Shaping a minibinder for a bacterial phosphatase domain

A tryptophan, set among arginine-bearing loops and helices, marks the binding site on a phosphotyrosine protein phosphatase I domain-containing protein from Candidatus Uhrbacteria bacterium. Its partner here is a helical minibinder of 83 residues. All structures and binding outcomes below are computational estimates, and none has been measured.

Target: MHILIFCYHGKNRSRYLAEHLVSLGYSDVAFAGVNDSDHEKIQKEIDKAHVVITVRQNVRDHLHQHYCVDGKRLIELQVDDRPESLFPERGPLSGEAWRAFQREYVYPVLREQMETYLPLE

Starting binder: SADERAMRAARAEIGAGARAKGLDPEKAFADVVIQLLSYFGDYPLTDEQKRRVVATFRRELESYGVRPATIDAFLAVIERLSQ

Predicted complex (target, then binder):
Amino acid sequence: MHILIFCYHGKNRSRYLAEHLVSLGYSDVAFAGVNDSDHEKIQKEIDKAHVVITVRQNVRDHLHQHYCVDGKRLIELQVDDRPESLFPERGPLSGEAWRAFQREYVYPVLREQMETYLPLE
Amino acid sequence: SADERAMRAARAEIGAGARAKGLDPEKAFADVVIQLLSYFGDYPLTDEQKRRVVATFRRELESYGVRPATIDAFLAVIERLSQ
């Protein structure tokens, strides 16, 4: 089973979720950003995938705008990684505070939402 | 290209600042990029939200000793990469 996970830039949410699925025993997990300029590379990865996971609705919308996902099982998550979107009073975070926010709030929500679809078949 | 020069300058200056703080210079640069991209991600920011993010990261970059011209060029590249 080939699993491909998208976030917008392919750097945080999709990378973390891929690592999480690998830790659960899924052996063929990749991650990418929907805004990657190498569209041919990304389409080839999609063509190999059985399951495609997106982390927010606008990531899914960009995926459909640029790529063919016909015949794929699509799983749609809704996870924002920006502190001020989740807790406006905190304002933007940087450095270690941003990393701690990911560990404390974002990554648990990614795991929780993904759990409802497990096991993947 | 001008974008490649801006990124190279930011990498060098963030790296020097991180090294002076006893931090891993490549990790420090990568972390700044990842964090900025998460803010300029798949959801447009209001002008006020953008100003707050820019102010926060300008302050962090200044703490590494990054020059104002380098900060300006770097943030412009990051915003374009987020389009």
């Amino acid at each position: 089973m080939h699993i491909l996970i998208f976030c917008y830039h392919g750097k945080n949410r999709s990378r973390y979720l891929a690592e999480h699925l690998v830790s659960l025993g899924y052996s063929d997990v990749a991650f990418a950003g929907v805004n990657d300029s190498d569209h041919e590379k990304i389409q080839k990865e999609i063509d190999k995938a059985h399951v495609v996971i997106t982390v927010r609705q606008n990531v899914r919308d960009h995926l459909h705008q640029h790529y063919c996902v016909d015949g794929k099982r699509l799983i749609e998550l809704q996870v924002d990684d920006r502190p001020e979107s989740l807790f406006p009073e905190r304002g933007p975070l940087s450095g270690e505070a941003w990393r701690a926010f990911q560990r404390e709030y974002v990554y648990p929500v990614l795991r929780e939402q993904m759990e409802t679809y497990l096991p993947l078949e | 290209s001008a974008d490649e020069r801006a990124m190279r300058a930011a990498r060098a200056e963030i790296g020097a600042g991180a090294r002076a703080k006893g931090l891993d210079p490549e990790k420090a640069f990568a972390d700044v990029v990842i964090q900025l991209l998460s803010y300029f991600g798949d959801y447009p920011l209001t002008d006020e939200q953008k100003r707050r993010v820019v102010a926060t990261f300008r302050r962090e970059l200044e703490s590494y000793g990054v020059r104002p011209a380098t900060i300006d060029a770097f943030l412009a590249v990051i915003e374009r990469l987020s389009q």

Each variant makes one or two swaps in the binder and is compared with the template, the best design so far.

What does histidine in place of Phe57 do in binder helix 3? Result: the variant ranks lower and is dropped. Phenylalanine rests against the target's Ser94, while the histidine variant has no reliable modelled pose. A smaller, more polar ring may suit this contact less well.

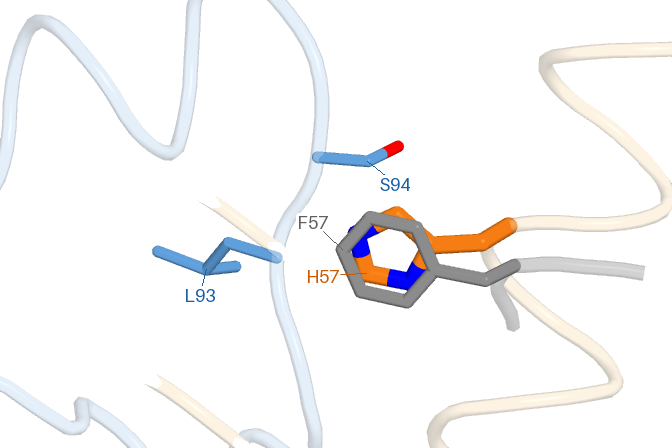
Histidine in place of Phe57 near target Leu93 and Ser94, with the old side chain gray, the new one orange and target residues blue. These views use one predicted model apiece and draw its polar contacts as dashes; the description keeps to bonds found in a majority of the models.

How does threonine in place of Ser38 fare in helix 2? Result: predicted affinity rises sharply, and this becomes the template. Serine touches and hydrogen-bonds to target Trp98. Threonine keeps that bond, nestles against Asp81 and Arg82, and hydrogen-bonds to Arg82 through its backbone. Further hydrogen bonds appear from the binder's Tyr39 and Phe40 backbones to target Arg82 and His9, respectively, and from binder Tyr43 to target Asp80. The added methyl group probably helps seat this whole stretch.

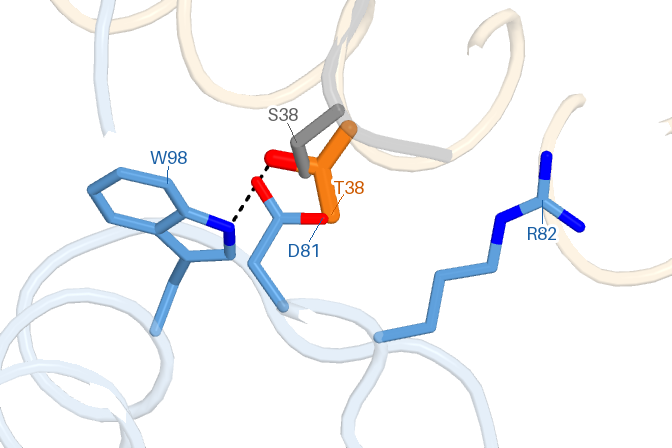
Threonine in place of Ser38, with target Asp81, Arg82 and Trp98.

What about glutamine in place of Ile34 and tyrosine in place of Gln35, both in helix 2? Result: the pair is strongly disfavored by the calculation and is set aside. Ile34 lies against target Lys11 and Trp98, while Gln35 touches Ser94 and Trp98 and hydrogen-bonds to the Gly95 backbone. The variant cannot be placed with confidence. Lost hydrophobic contact or crowding by the new ring could be responsible.

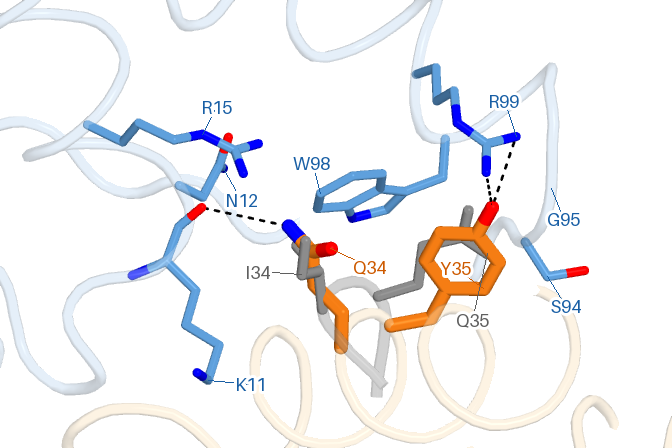
Glutamine in place of Ile34 and tyrosine in place of Gln35, with target Lys11, Ser94, Gly95 and Trp98 among the residues shown.

What follows from glutamate in place of Gln35 with serine in place of Thr38? Result: the variant ranks far lower, so the template stays. Glutamate keeps glutamine's contacts and adds a salt bridge to target Arg99. Serine retains its bond to Trp98 but gives up Asp81 and Arg82. Undoing the earlier gain at position 38 is the likely cost.

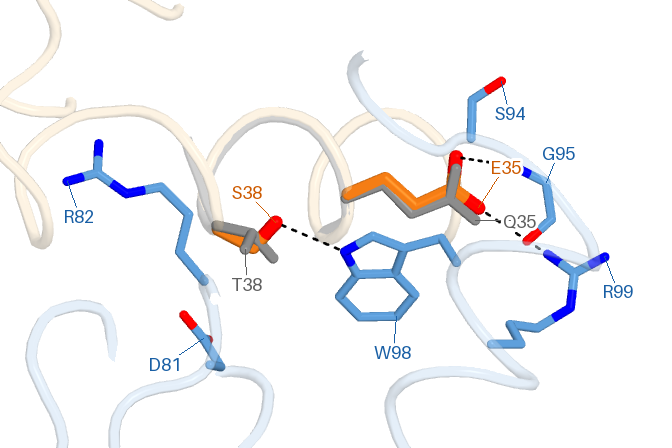
Glutamate in place of Gln35 and serine in place of Thr38, with target Asp81, Arg82, Trp98 and Arg99 among the residues shown.

What happens with phenylalanine in place of Tyr39 in helix 2? Result: predicted affinity falls steeply, and tyrosine stays. Its ring lies against target Pro83 and Pro92, and its hydroxyl bonds to the Leu93 backbone. Phenylalanine lacks only that hydroxyl yet yields no dependable pose, which suggests that the bond anchors the ring.

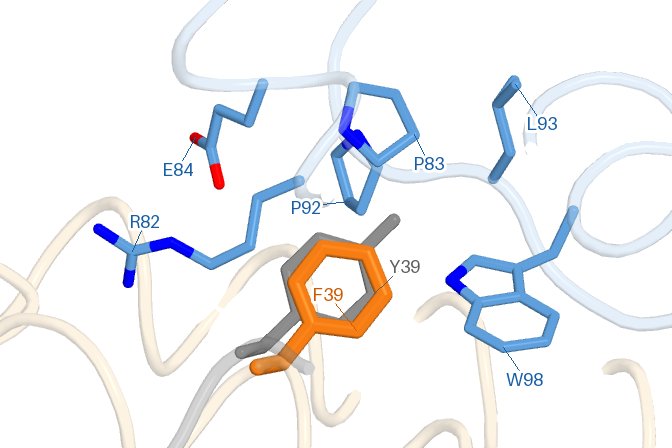
Phenylalanine in place of Tyr39, with target Pro83, Pro92, Leu93 and nearby residues.

How do asparagine in place of Arg52, in helix 3, and methionine in place of Leu81, in helix 4, perform? Result: they outperform the template in silico, and both are carried forward. Asparagine touches target Pro92 as arginine does, without the positive charge. Leucine only grazes target Asn35, whereas methionine's backbone hydrogen-bonds to it. Either swap could supply the gain.

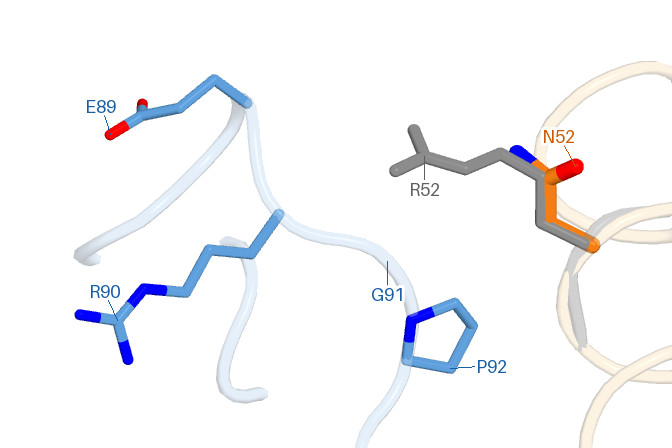
Asparagine in place of Arg52, with target Glu89, Arg90, Gly91 and Pro92.

What comes of tryptophan in place of both Tyr43, in the loop after helix 2, and Thr56, in helix 3? Result: the variant ranks much lower and is discarded. Tyr43 fits against target Arg56, Asp80 and Arg82, hydrogen-bonding to Asp80 and, through its backbone, to Arg82. Thr56 touches target Pro92. No trustworthy pose emerges with the tryptophans, perhaps because one or both are too bulky.

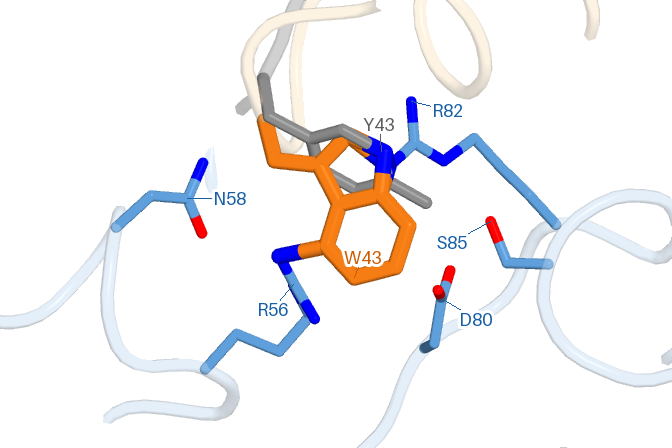
Tryptophan in place of Tyr43, with target Arg56, Asp80, Arg82 and nearby residues.

What is the effect of histidine in place of Leu37, in helix 2, and asparagine in place of Ser82, in helix 4? Result: the pair underperforms heavily in silico, and neither is kept. Histidine preserves leucine's contact with target His9 and adds a backbone hydrogen bond to it. Asparagine loses serine's backbone bond to target Tyr8 and merely brushes His9. Binder Thr38 and Tyr39 also lose their backbone bonds to target Arg82, suggesting a shift in seating.

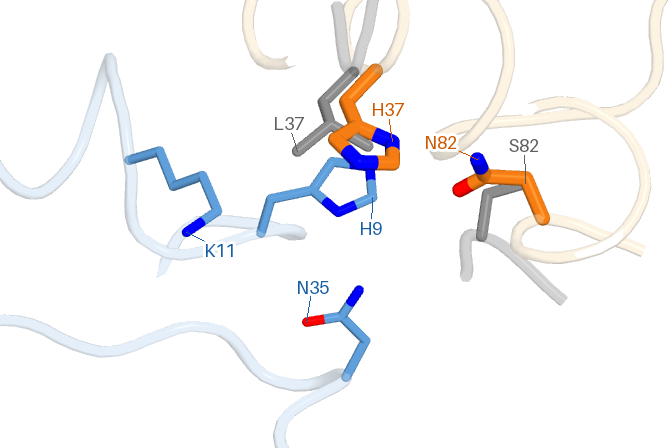
Histidine in place of Leu37 and asparagine in place of Ser82, with target His9, Lys11 and Asn35.

Where do serine in place of Tyr43 and leucine in place of Phe57 leave the design? Result: it ranks far lower, and the template stands. Serine hydrogen-bonds to target Arg56 and Arg82 but loses the ring's packing and the bond to Asp80. Leucine scarcely reaches target Leu93 and Ser94, and binder Thr38 loses its bonds to target Arg82 and Trp98. Smaller side chains may leave either spot underfilled.

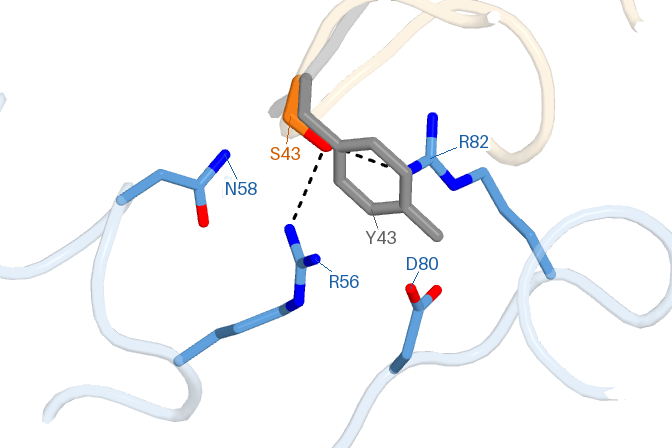
Serine in place of Tyr43, with target Arg56, Asn58, Asp80 and Arg82.

How does glutamate in place of Gln35 fare alongside methionine in place of Tyr43? Result: the calculation strongly disfavors the pair, which is dropped. Glutamate again adds the salt bridge to target Arg99. Methionine still lies against target Arg56 and Arg82 but has no hydroxyl to offer Asp80. The backbone bonds from binder Thr38 and Tyr39 to target Arg82 disappear too.

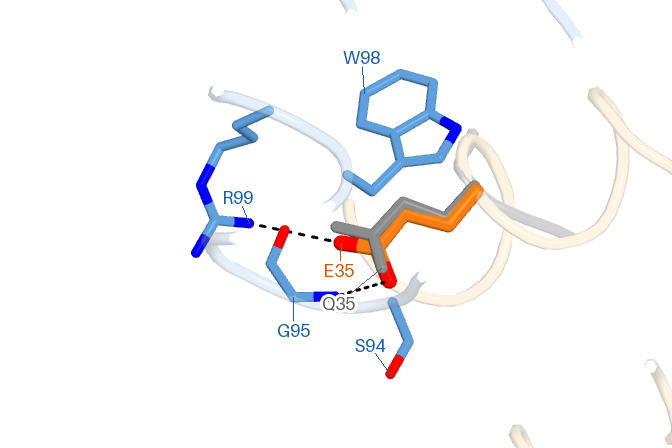
Glutamate in place of Gln35, with target Ser94, Gly95, Trp98 and Arg99.

What does alanine in place of Pro44 do in the binder's loop? Result: predicted affinity falls, so proline remains. Both residues only skim target Arg82, so contacts do not explain the drop. Proline's rigid ring may help hold the loop's shape.

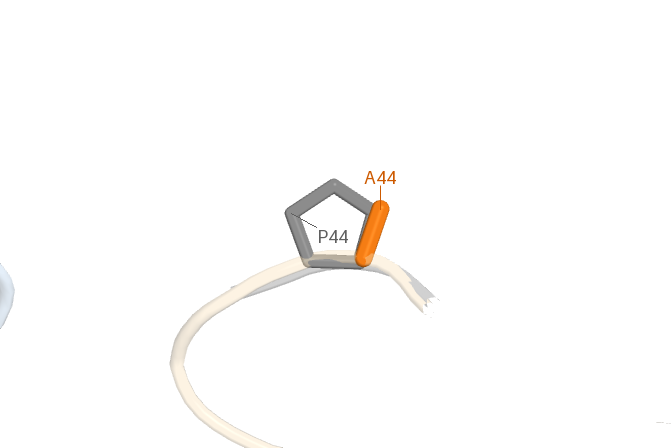
Alanine in place of Pro44, with no target residue close enough to draw.

What about tryptophan in place of Asp42, in that loop, with leucine in place of Met81? Result: the variant greatly underperforms in silico and is not kept. Asp42 forms salt bridges with target Arg13 and Arg56, touches Tyr8, Asn58 and Val59, and bonds to Asn58 through its backbone. Met81 has its backbone bond to target Asn35. The variant's placement is uncertain, plausibly because a large neutral ring cannot pair with the arginines as a carboxylate does, though leucine may contribute.

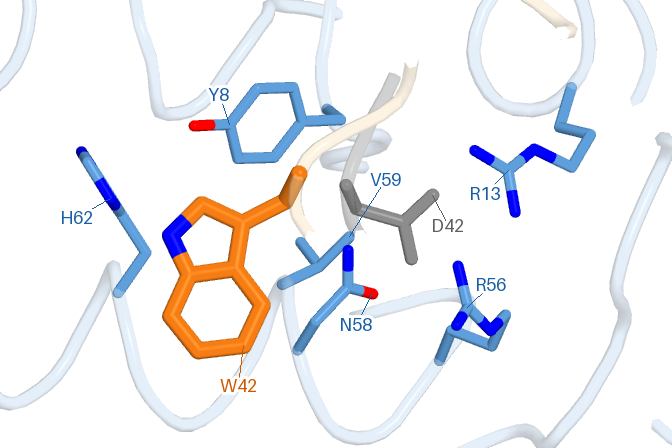
Tryptophan in place of Asp42, with target Arg13, Arg56, Asn58 and nearby residues.

How do tyrosine in place of Asp42 and tyrosine in place of Leu45, also in the loop, compare? Result: predicted affinity falls a long way, and the template is unchanged. No convincing pose is found. Leu45 makes only glancing contact with target Arg82 and Glu84, so removing the charge at position 42 is the likelier cause, although neither swap is tested alone.

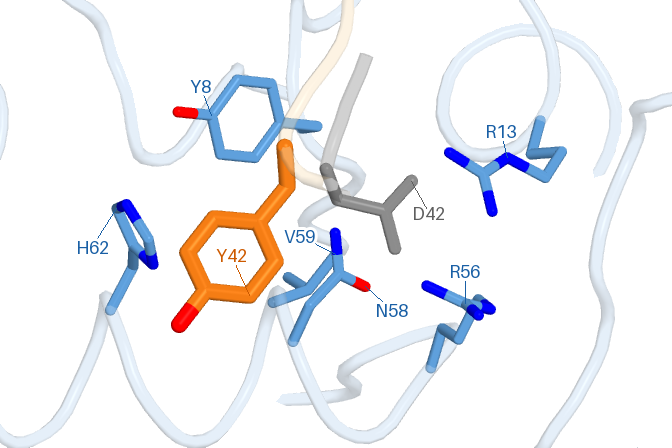
Tyrosine in place of Asp42, with target Arg13, Arg56, Asn58 and nearby residues.

What does glutamate in place of Gln35 do by itself? Result: the ranking is essentially unchanged, and glutamine stays. The contacts with target Ser94, Gly95 and Trp98 persist, and the added salt bridge to Arg99 brings no evident benefit. This points to the swaps at positions 38 and 43 as the source of the losses in the earlier pairs containing Glu35.

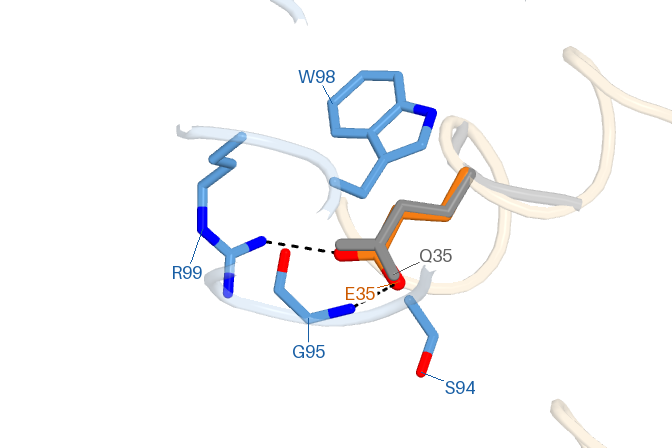
Glutamate in place of Gln35 as a single swap, with target Ser94, Gly95, Trp98 and Arg99.

What follows from aspartate in place of Glu60, in helix 3, and leucine in place of Ile78, in helix 4? Result: the variant ranks higher and becomes the template. The shorter acid keeps the hydrogen bond to target Ser94, and neither residue at position 78 touches the target steadily. Binder Leu37 gains contact with target Lys11. A subtle repacking is possible, but neither swap can be credited alone.

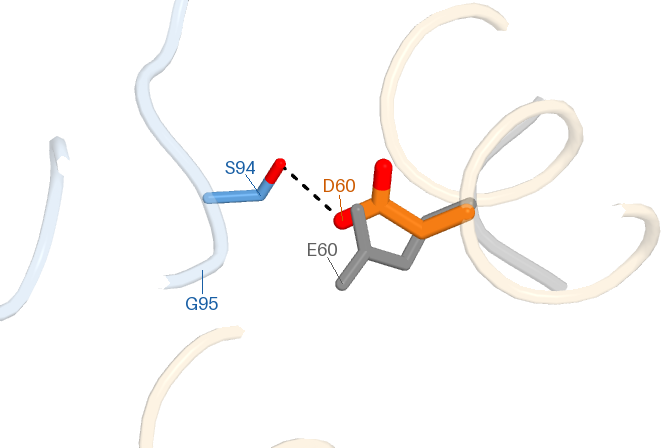
Aspartate in place of Glu60, with target Ser94 and Gly95.

How does glutamate in place of Pro44 perform? Result: it is strongly disfavored by the calculation, and proline is retained. Proline's faint contact with target Arg82 goes, as do the backbone bonds from binder Thr38 and Tyr39 to Arg82 and from Phe40 to His9. Binder Lys27 also comes near the like-charged target Arg99. As with alanine, a looser loop may be the cause.

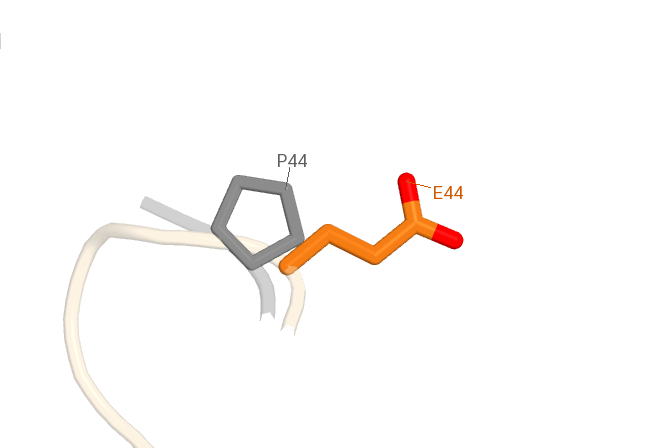
Glutamate in place of Pro44, with no target residue close enough to draw.

The best design overall carries Thr38, Asn52, Asp60, Leu78 and Met81. It ranks far higher than the start, and its interface is predicted with confidence.

Final binder: SADERAMRAARAEIGAGARAKGLDPEKAFADVVIQLLTYFGDYPLTDEQKRNVVATFRRDLESYGVRPATIDAFLAVLERMSQ

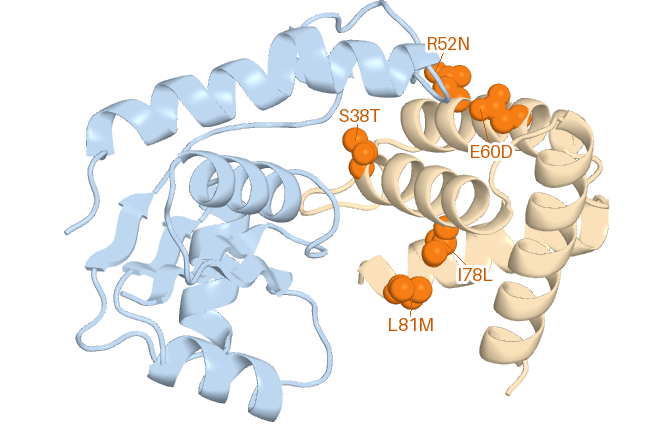
The final complex, with the target pale blue, the binder pale orange and side chains that differ from the start as orange spheres.

The predictions favor an interface carried by binder helix 2 and the following loop. They favor threonine at 38 beside target Arg82 and Trp98, tyrosine at 39 for the Leu93 backbone, aspartate at 42 between Arg13 and Arg56, and tyrosine at 43 reaching Asp80. Proline at 44 and phenylalanine at 57 are also preferred, while position 35 accepts glutamine or glutamate. The support for positions 42 and 43 comes from paired swaps only.

The calculations disfavor aromatic rings at 42, removing the hydroxyl at 39, and disturbing the backbone bonds to target Arg82, whose loss repeatedly accompanies large drops in predicted affinity. Extra salt bridges or hydrogen bonds elsewhere do not appear to make up for that loss.